# Mutating a minibinder against a PRD domain-containing protein

The target is a PRD domain-containing protein from Bacillaceae.

Target sequence: MDASLKERIDLLHNTNQINDDIFHRLPDIFEKVEKFLDVKLTEENAGSFASHISVALQRISEKKAVTEIAAELETVIEKNPDFYQYAKQLLSENSGDVDINAEAAFITLYFCLLTGRENE

Starting minibinder: NLTSEELAKLMYKEAKKMVEKLVKRVREKLKKQGRDNPENLKKVEKLGKAAEKFFEYDKKDAQQ

The two are predicted to dock like this:
């Protein structure tokens, strides 16, 4: 994991934005994302993603997940079903009965940003 | 040390830059495809607003 991303995660933890369980799971989650997308996650390309997925996991753990999927995000997940299914897999690890579909849709958008270096 | 409130504001600013980049890139892709009609451009605008709404949730949680 990139050292600057680790500092970001440490800051989120030290400011109580994420609990201990999420904090300890994030390095593995980032590694899985890197392998799935075939990208390196750095502060430069993934700082916003790192903060977002951390807080999204915290929302899910508190049963406060966003549940509304904007129509525009529905188009994104329709065009990227493999990203959407993987995002759901990542978020479901600590979701229990929580509806994580909207959170996963937004993570799909981030996956598009992380890999969307034009028409690969 | 940053407070929770200061961290939330920083995260929101970073998220807004990400949305601007997203919107610009999608518009450029539509233009290359010849699909930059008013309906599609409005959908891109709405996508940007939907993304900003999601970042509002991130900000709100950090302030608690």
């Amino acid at each position: 994991m990139d050292a600057s991303l680790k500092e970001r995660i440490d800051l989120l933890h030290n400011t109580n934005q994420i609990n201990d369980d999420i904090f300890h799971r994030l390095p593995d989650i980032f590694e899985k994302v890197e392998k799935f997308l075939d990208v390196k996650l750095t502060e430069e390309n993934a700082g916003s993603f790192a903060s977002h997925i951390s807080v999204a996991l915290q929302r899910i753990s508190e049963k406060k997940a966003v549940t509304e999927i904007a129509a525009e995000l529905e188009t994104v997940i329709e065009k990227n079903p493999d990203f959407y299914q993987y995002a759901k897999q990542l978020l479901s690890e600590n979701s229990g009965d929580v509806d994580i579909n909207a959170e996963a849709a937004f993570i799909t958008l981030y996956f598009c940003l992380l890999t969307g270096r034009e028409n690969e | 040390n940053l407070t929770s409130e200061e961290l939330a504001k920083l995260m929101y600013k970073e998220a807004k830059k990400m949305v601007e980049k997203l919107v610009k890139r999608v518009r450029e892709k539509l233009k290359k495809q010849g699909r930059d009609n008013p309906e599609n451009l409005k959908k891109v605008e709405k996508l940007g607003k939907a993304a900003e709404k999601f970042f509002e949730y991130d900000k709100k949680d950090a302030q608690q």

All structures and outcomes below come from computational predictions of the interface, not from measurements.

## p.Met11Gln/p.Arg25Ser

In the binder's first helix, Met11 rests against target Ser51, while Arg25 hydrogen-bonds to the backbone of target Leu113 and Gly116. With both replaced, predicted affinity is about the same, and the starting design remains the running best.

Gln11 adds a hydrogen bond to target Ser51, while Ser25 only grazes target Glu118. A gain may offset a loss, or both changes may matter little.

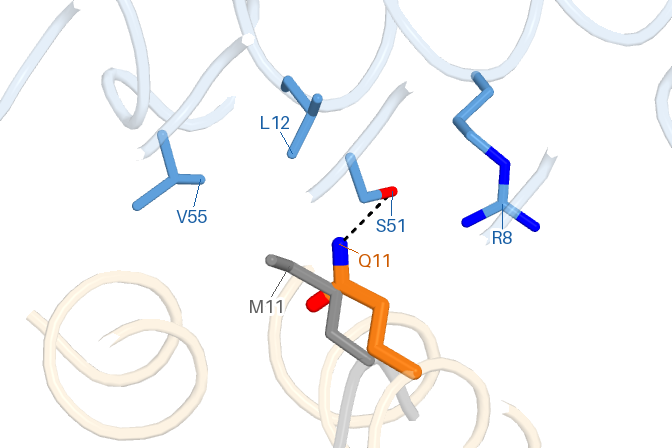
Binder p.Met11Gln, with the old side chain gray and the new one orange, among target Arg8, Leu12, Ser51 and Val55 in blue. In every panel, a dashed line is a polar contact in that particular model; a bond that most other predictions lack is treated as absent in the text.

## p.Val26Ile/p.Ala62Val

Binder Val26, in the first helix, has no steady partner, and Ala62, in the second, just reaches target Gln17. This variant is predicted to bind far better and becomes the running best.

Val62 now sits against target Gln17, and Ile26 brushes target Asn119. The larger side chains probably fill space at opposite ends of the interface, though their contributions cannot be separated.

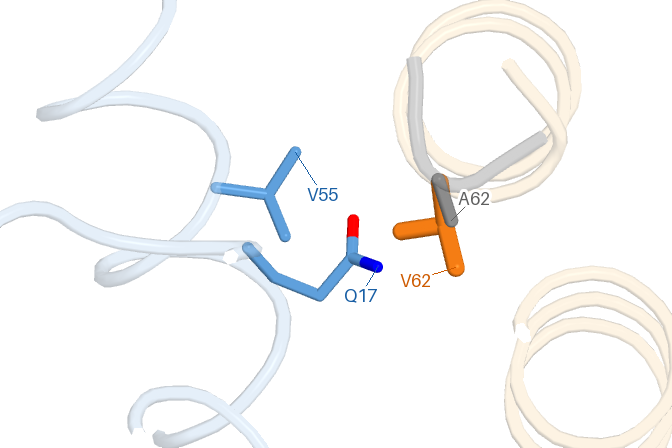
Binder p.Ala62Val beside target Gln17 and Val55.

## p.Ile26His/p.Phe54Val

Binder Ile26 lies near target Asn119, while Phe54, in the second helix, nestles among target His52, Val66, Leu73, Ala102, Glu103 and Phe106. Predicted affinity falls sharply, and the pair is dropped.

His26 gains a hydrogen bond to target Asn119, but Val54 retains only target His52 and Phe106. The likeliest cost is that valine leaves much of the ring's pocket empty.

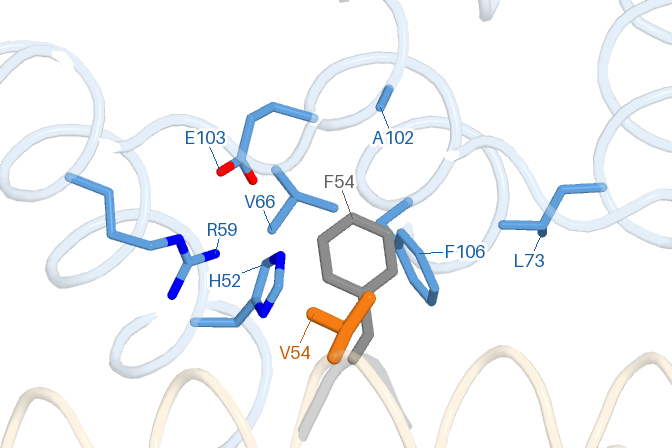
Binder p.Phe54Val among target His52, Val66, Leu73 and Phe106.

## p.Leu7Val/p.Asp58Gln

Binder Leu7, early in the first helix, touches target Leu11. Asp58, in the second, hydrogen-bonds to target His52 and forms a salt bridge with target Arg59. The variant is predicted to bind far worse and is set aside.

Val7 reaches target Leu11, Thr15 and Gln17, whereas Gln58 merely leans on target Arg59. Losing the carboxylate's polar bonds probably outweighs any gain at position 7.

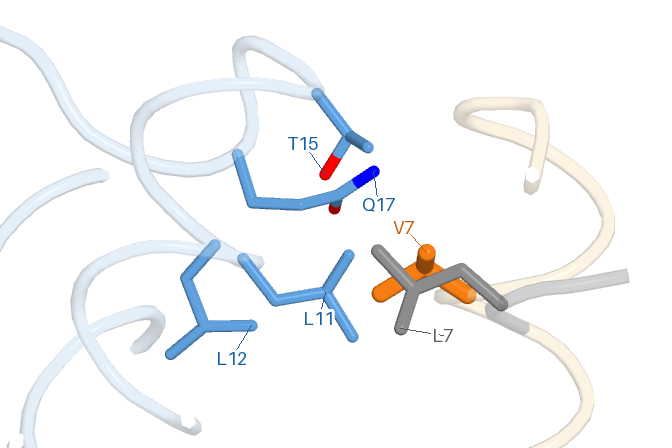
Binder p.Leu7Val beside target Leu11, Leu12, Thr15 and Gln17.

## p.Tyr57Val/p.Asp61Phe

Late in the binder's second helix, Tyr57 contacts target Val66 and Asp61 makes a salt bridge with target Arg59. Predicted affinity rises, so both mutations join the running best.

Val57 touches target Arg59 and Val66, and Phe61 spreads across target Val55, Gln58, Arg59 and Glu62. Long polar side chains have hydrocarbon stems, and covering these with a ring may more than repay the lost salt bridge.

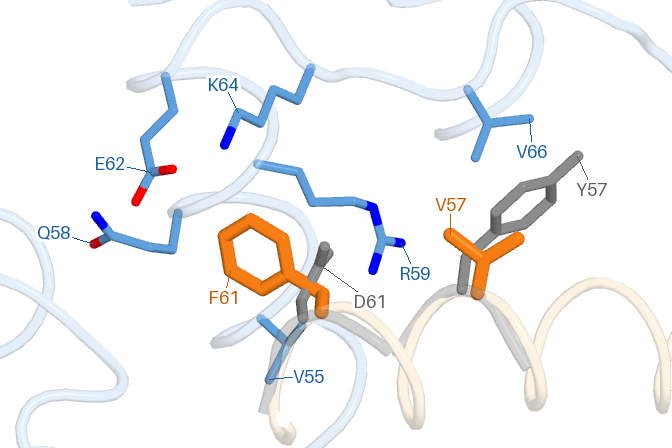
Binder p.Tyr57Val/p.Asp61Phe with target Val55, Gln58, Arg59, Glu62 and Val66.

## p.Glu14Met

Binder Glu14, in the first helix, forms a salt bridge with target Arg8 but also sits near the like-charged target Glu43. With methionine here, the design is predicted to bind worse, and glutamate stays.

Met14 lies against target Arg8, Gly47 and Ser48. The salt bridge appears to be worth more than these contacts and the relief from repulsion together.

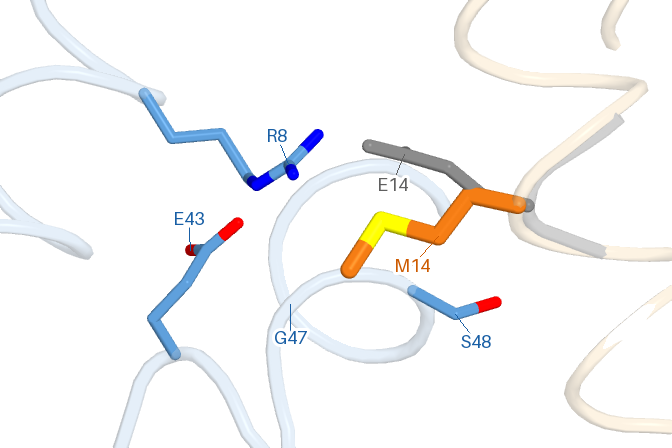
Binder p.Glu14Met near target Arg8, Glu43, Gly47 and Ser48.

## p.Phe54Leu

In the running best, binder Phe54 is surrounded by target His52, Val66, Ala102, Glu103 and Phe106. Predicted affinity falls with leucine, so the ring is retained.

Leu54 touches only target Phe106, which loses its contact with binder Ala51. This single mutation suggests that hydrophobicity is not enough, and that the pocket favors the size and flat shape of phenylalanine.

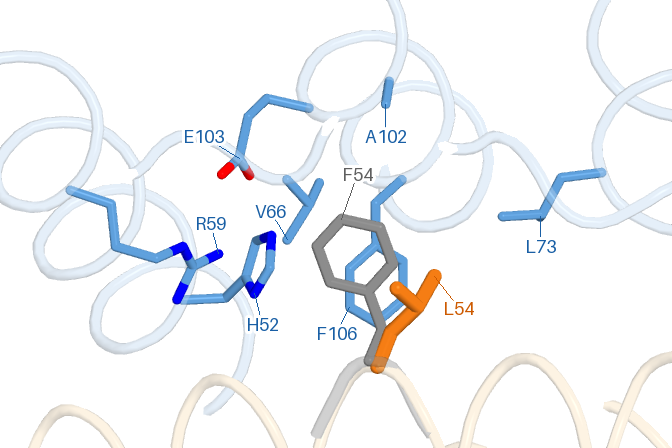
Binder p.Phe54Leu among target His52, Val66, Ala102, Glu103 and Phe106.

## p.Glu14Gln/p.Leu47Tyr

Binder Glu14 pairs with target Arg8, and Leu47, in the second helix, meets target Glu72 and Leu109. The result is a large fall in predicted affinity, and neither mutation is kept.

Gln14 holds target Arg8 by a hydrogen bond alone. Tyr47 contacts target Val76 and Leu109, while the first helix loses contacts with target Leu109 and Leu113. Both the missing charge and a shift to accommodate tyrosine may contribute.

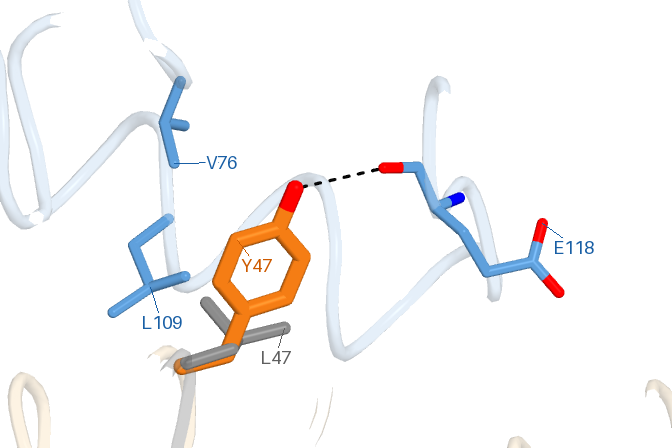
Binder p.Leu47Tyr near target Val76, Leu109 and Glu118, with the old binder laid onto the new pose.

## p.Leu7Ile/p.Met18Gln

Binder Leu7 skims target Leu11, Leu12, Thr15 and Gln17, and Met18, midway along the first helix, rests on target Tyr110 and Leu113. Predicted affinity hardly moves, leaving the running best unchanged.

Ile7 settles against target Thr15, while Gln18 only brushes target Ser48 and Leu113. Closer contact at one position may balance looser contact at the other.

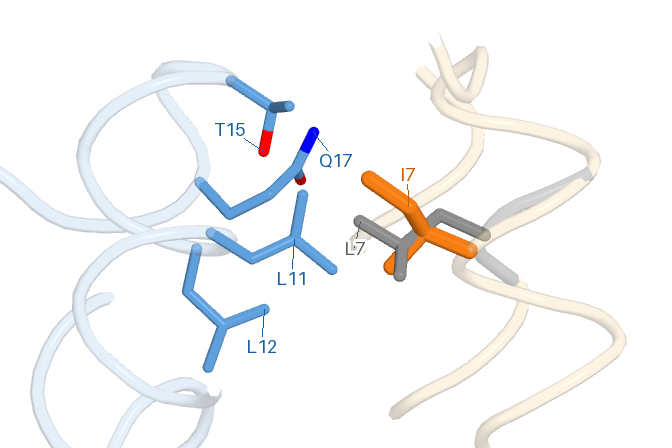
Binder p.Leu7Ile beside target Leu11, Leu12, Thr15 and Gln17.

## p.Lys46Phe/p.Ala51Glu

On the binder's second helix, Lys46 touches target Glu72 and Ala51 faces target Phe106. This pair is predicted to bind far worse and is discarded.

The complex cannot be modelled reliably, so the new contacts are unknown. One possibility is that a charged glutamate fits poorly where a small methyl group meets an aromatic ring.

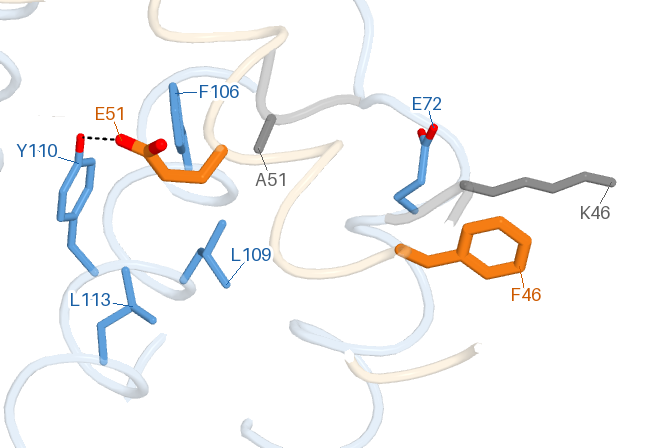
Binder p.Lys46Phe/p.Ala51Glu with target Glu72, Phe106, Leu109, Tyr110 and Leu113.

## p.Met11Trp/p.Val57Phe

Binder Met11 contacts target Ser51, and Val57 contacts target Arg59 and Val66. With aromatic rings at both positions, predicted affinity falls steeply, and the running best stands.

Trp11 reaches target Ser51, His52 and Val55, while Phe57 keeps only target Val66. Position 57 has already accommodated tyrosine, so crowding by tryptophan is a plausible cause, though this variant does not isolate it.

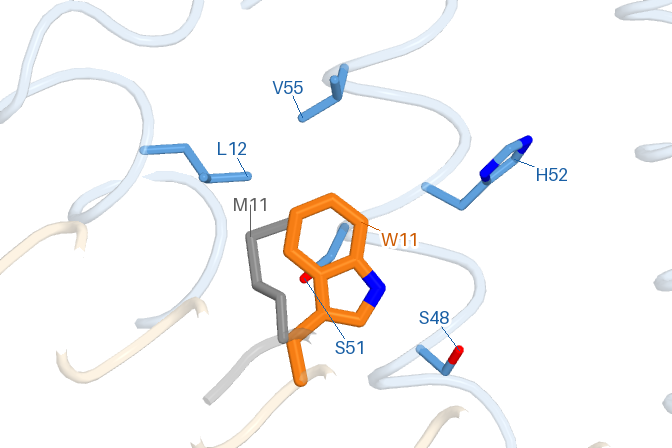
Binder p.Met11Trp near target Ser51, His52 and Val55.

## p.Lys46Leu/p.Phe54Leu

Binder Lys46 lies along target Glu72, and Phe54 occupies the pocket that includes target His52, Val66 and Phe106. The variant is predicted to bind worse and is not carried forward.

Leu46 scarcely reaches target Glu72. Leu54 touches target His52, Phe106 and Tyr110 but misses Val66, Ala102 and Glu103. Since p.Phe54Leu is unfavorable alone, it may well account for this result.

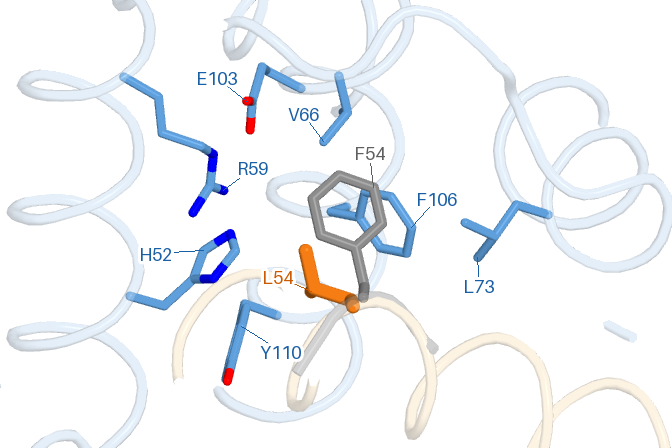
Binder p.Phe54Leu among target His52, Val66, Phe106 and Tyr110.

## p.Phe55Val

Binder Phe55, in the second helix, sits against the rings of target Phe106 and Tyr110. Predicted affinity rises with valine, making this the running best.

Binder Val55 only grazes target Phe106, so local contacts do not explain the gain. Elsewhere, binder Lys21, Leu22 and Ile26 pick up target Leu113, Glu118 and Glu120, respectively. Removing bulk may let the first helix settle closer.

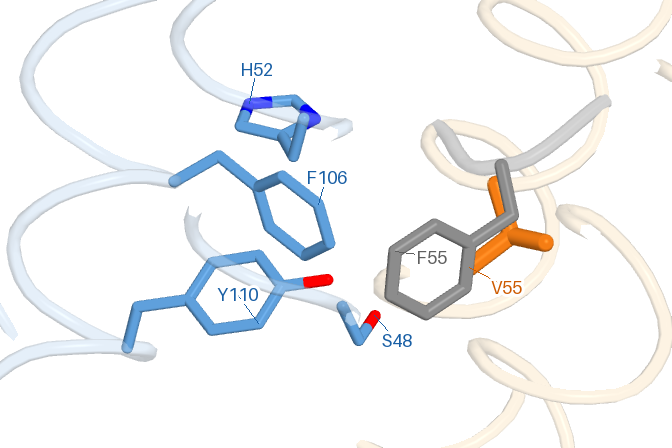
Binder p.Phe55Val near target Ser48, His52, Phe106 and Tyr110.

## p.Val57Lys

Binder Val57 touches target Arg59 and Val66. Lysine leaves predicted affinity essentially level, and valine stays.

Lys57 keeps the contact with target Val66, probably through its hydrocarbon stem. The position seems fairly tolerant, perhaps because a charged tip can point into solvent.

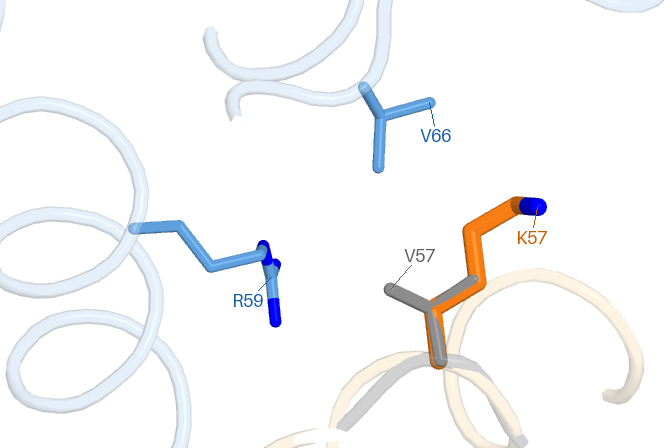
Binder p.Val57Lys beside target Arg59 and Val66.

## p.Leu7Ile/p.Arg25Tyr

Binder Leu7 now contacts target Leu11 and Gln17, and Arg25 forms a salt bridge with target Glu118. Predicted affinity falls, so the pair is left behind.

Ile7 moves to target Thr15, and Tyr25 hydrogen-bonds to the backbone of target Gly116. The salt bridge disappears, as do contacts made by binder Lys21, Leu22 and Ile26. Earlier variants tolerate Ile7 and Ser25, so tyrosine's bulk may matter more than the lost charge.

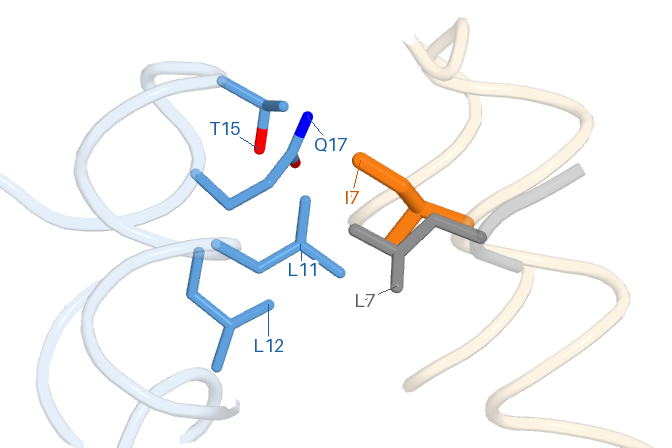
Binder p.Leu7Ile with target Leu11, Leu12, Thr15 and Gln17.

## p.Leu2Met/p.Gln33Lys

Leu2, in the binder's opening loop, touches target Leu11, while Gln33, late in the first helix, has no lasting contact. The variant is predicted to bind better and takes over as the running best.

Met2 skims target Leu11 and Thr15, and Lys33 brushes target Asn119, which explains little. The benefit may be indirect, since binder Leu22 gains target Leu113 and binder Leu30 gains target Glu120. Added positive charge may also suit the target's acidic tail.

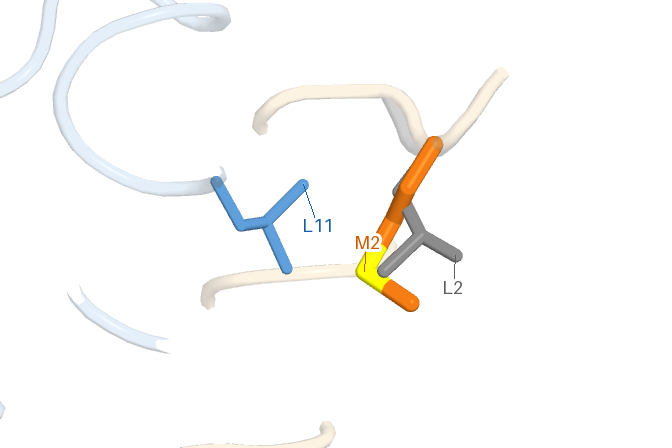
Binder p.Leu2Met beside target Leu11.

## p.Met11Thr

Binder Met11 still rests against target Ser51. With threonine, the design is predicted to bind far worse, and methionine is retained.

Thr11 keeps that contact and hydrogen-bonds to target Arg8 and Ser51, so its own contacts do not explain the loss. Glutamine is tolerated here in an earlier pair, which points to shape more than polarity: threonine is short, branches near the backbone and is less suited to a helix.

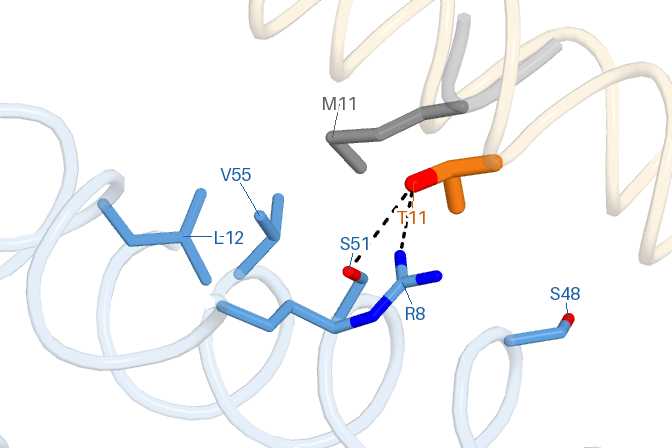
Binder p.Met11Thr near target Arg8, Leu12, Ser48, Ser51 and Val55.

## p.Met18Ser/p.Asp58Leu

Binder Met18 lies on target Tyr110 and Leu113, and Asp58 bonds with target His52 and Arg59. Predicted affinity falls a long way, and both mutations are dropped.

No dependable binding arrangement emerges, so any explanation is tentative. Both variants that replace Asp58 fare very poorly, which implicates its carboxylate, although shortening Met18 could add to the loss.

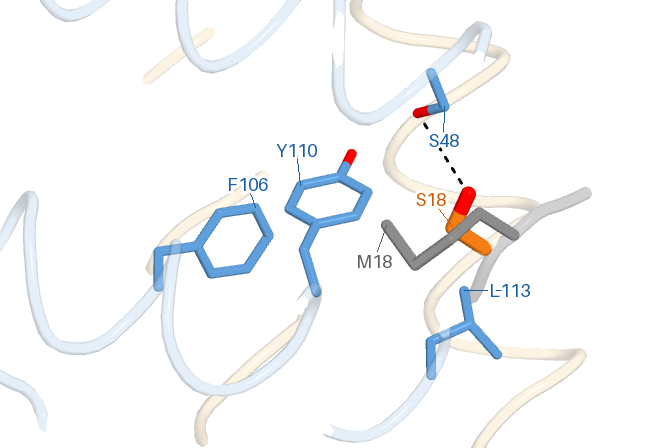
Binder p.Met18Ser with target Ser48, Phe106, Tyr110 and Leu113.

## The final design

The overall best carries p.Leu2Met/p.Val26Ile/p.Gln33Lys/p.Phe55Val/p.Tyr57Val/p.Asp61Phe/p.Ala62Val. It is predicted to bind far better than the starting design, and its interface is modelled with confidence.

Final sequence: NMTSEELAKLMYKEAKKMVEKLVKRIREKLKKKGRDNPENLKKVEKLGKAAEKFVEVDKKFVQQ

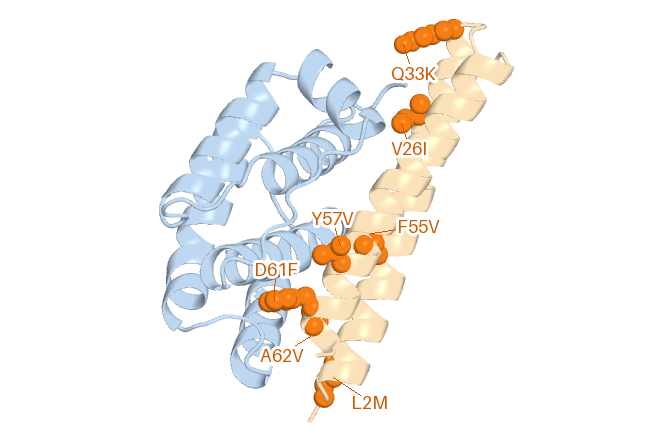
The final complex, with the target pale blue, the binder pale orange and the side chains that differ from the start as orange spheres.

## What this target wants from a binder

On the binder's second helix, the predictions favor phenylalanine at 54, filling the pocket around target His52, Val66 and Phe106, and aspartate at 58, bridging target His52 and Arg59. They also favor small neighbors facing target Phe106: valine at 55 and, less certainly, alanine at 51. Evidence from paired mutations supports leucine at 47 and hydrophobic Phe61 and Val62 over target Val55. Binder position 57 accepts valine or lysine.

On the first helix, the predictions favor a long, flexible side chain at 11 and glutamate at 14 to pair with target Arg8. Binder Met18 and Leu22 cover the patch formed by target Leu109, Tyr110 and Leu113. In the final model, the target's acidic tail, Glu118 to Glu120, meets binder Ile26 and Leu30 and forms salt bridges with binder Arg25, Lys29 and Arg35, though none of these is tested alone.

The changes to avoid are shrinking binder Phe54, removing the charge at 14 or 58, and placing threonine at 11. Paired mutations also caution against tryptophan at 11, tyrosine at 25 or 47, and glutamate at 51. An extra hydrogen bond or a larger side chain does not by itself raise predicted affinity; the favored changes appear to be those that let both helices sit well against the target.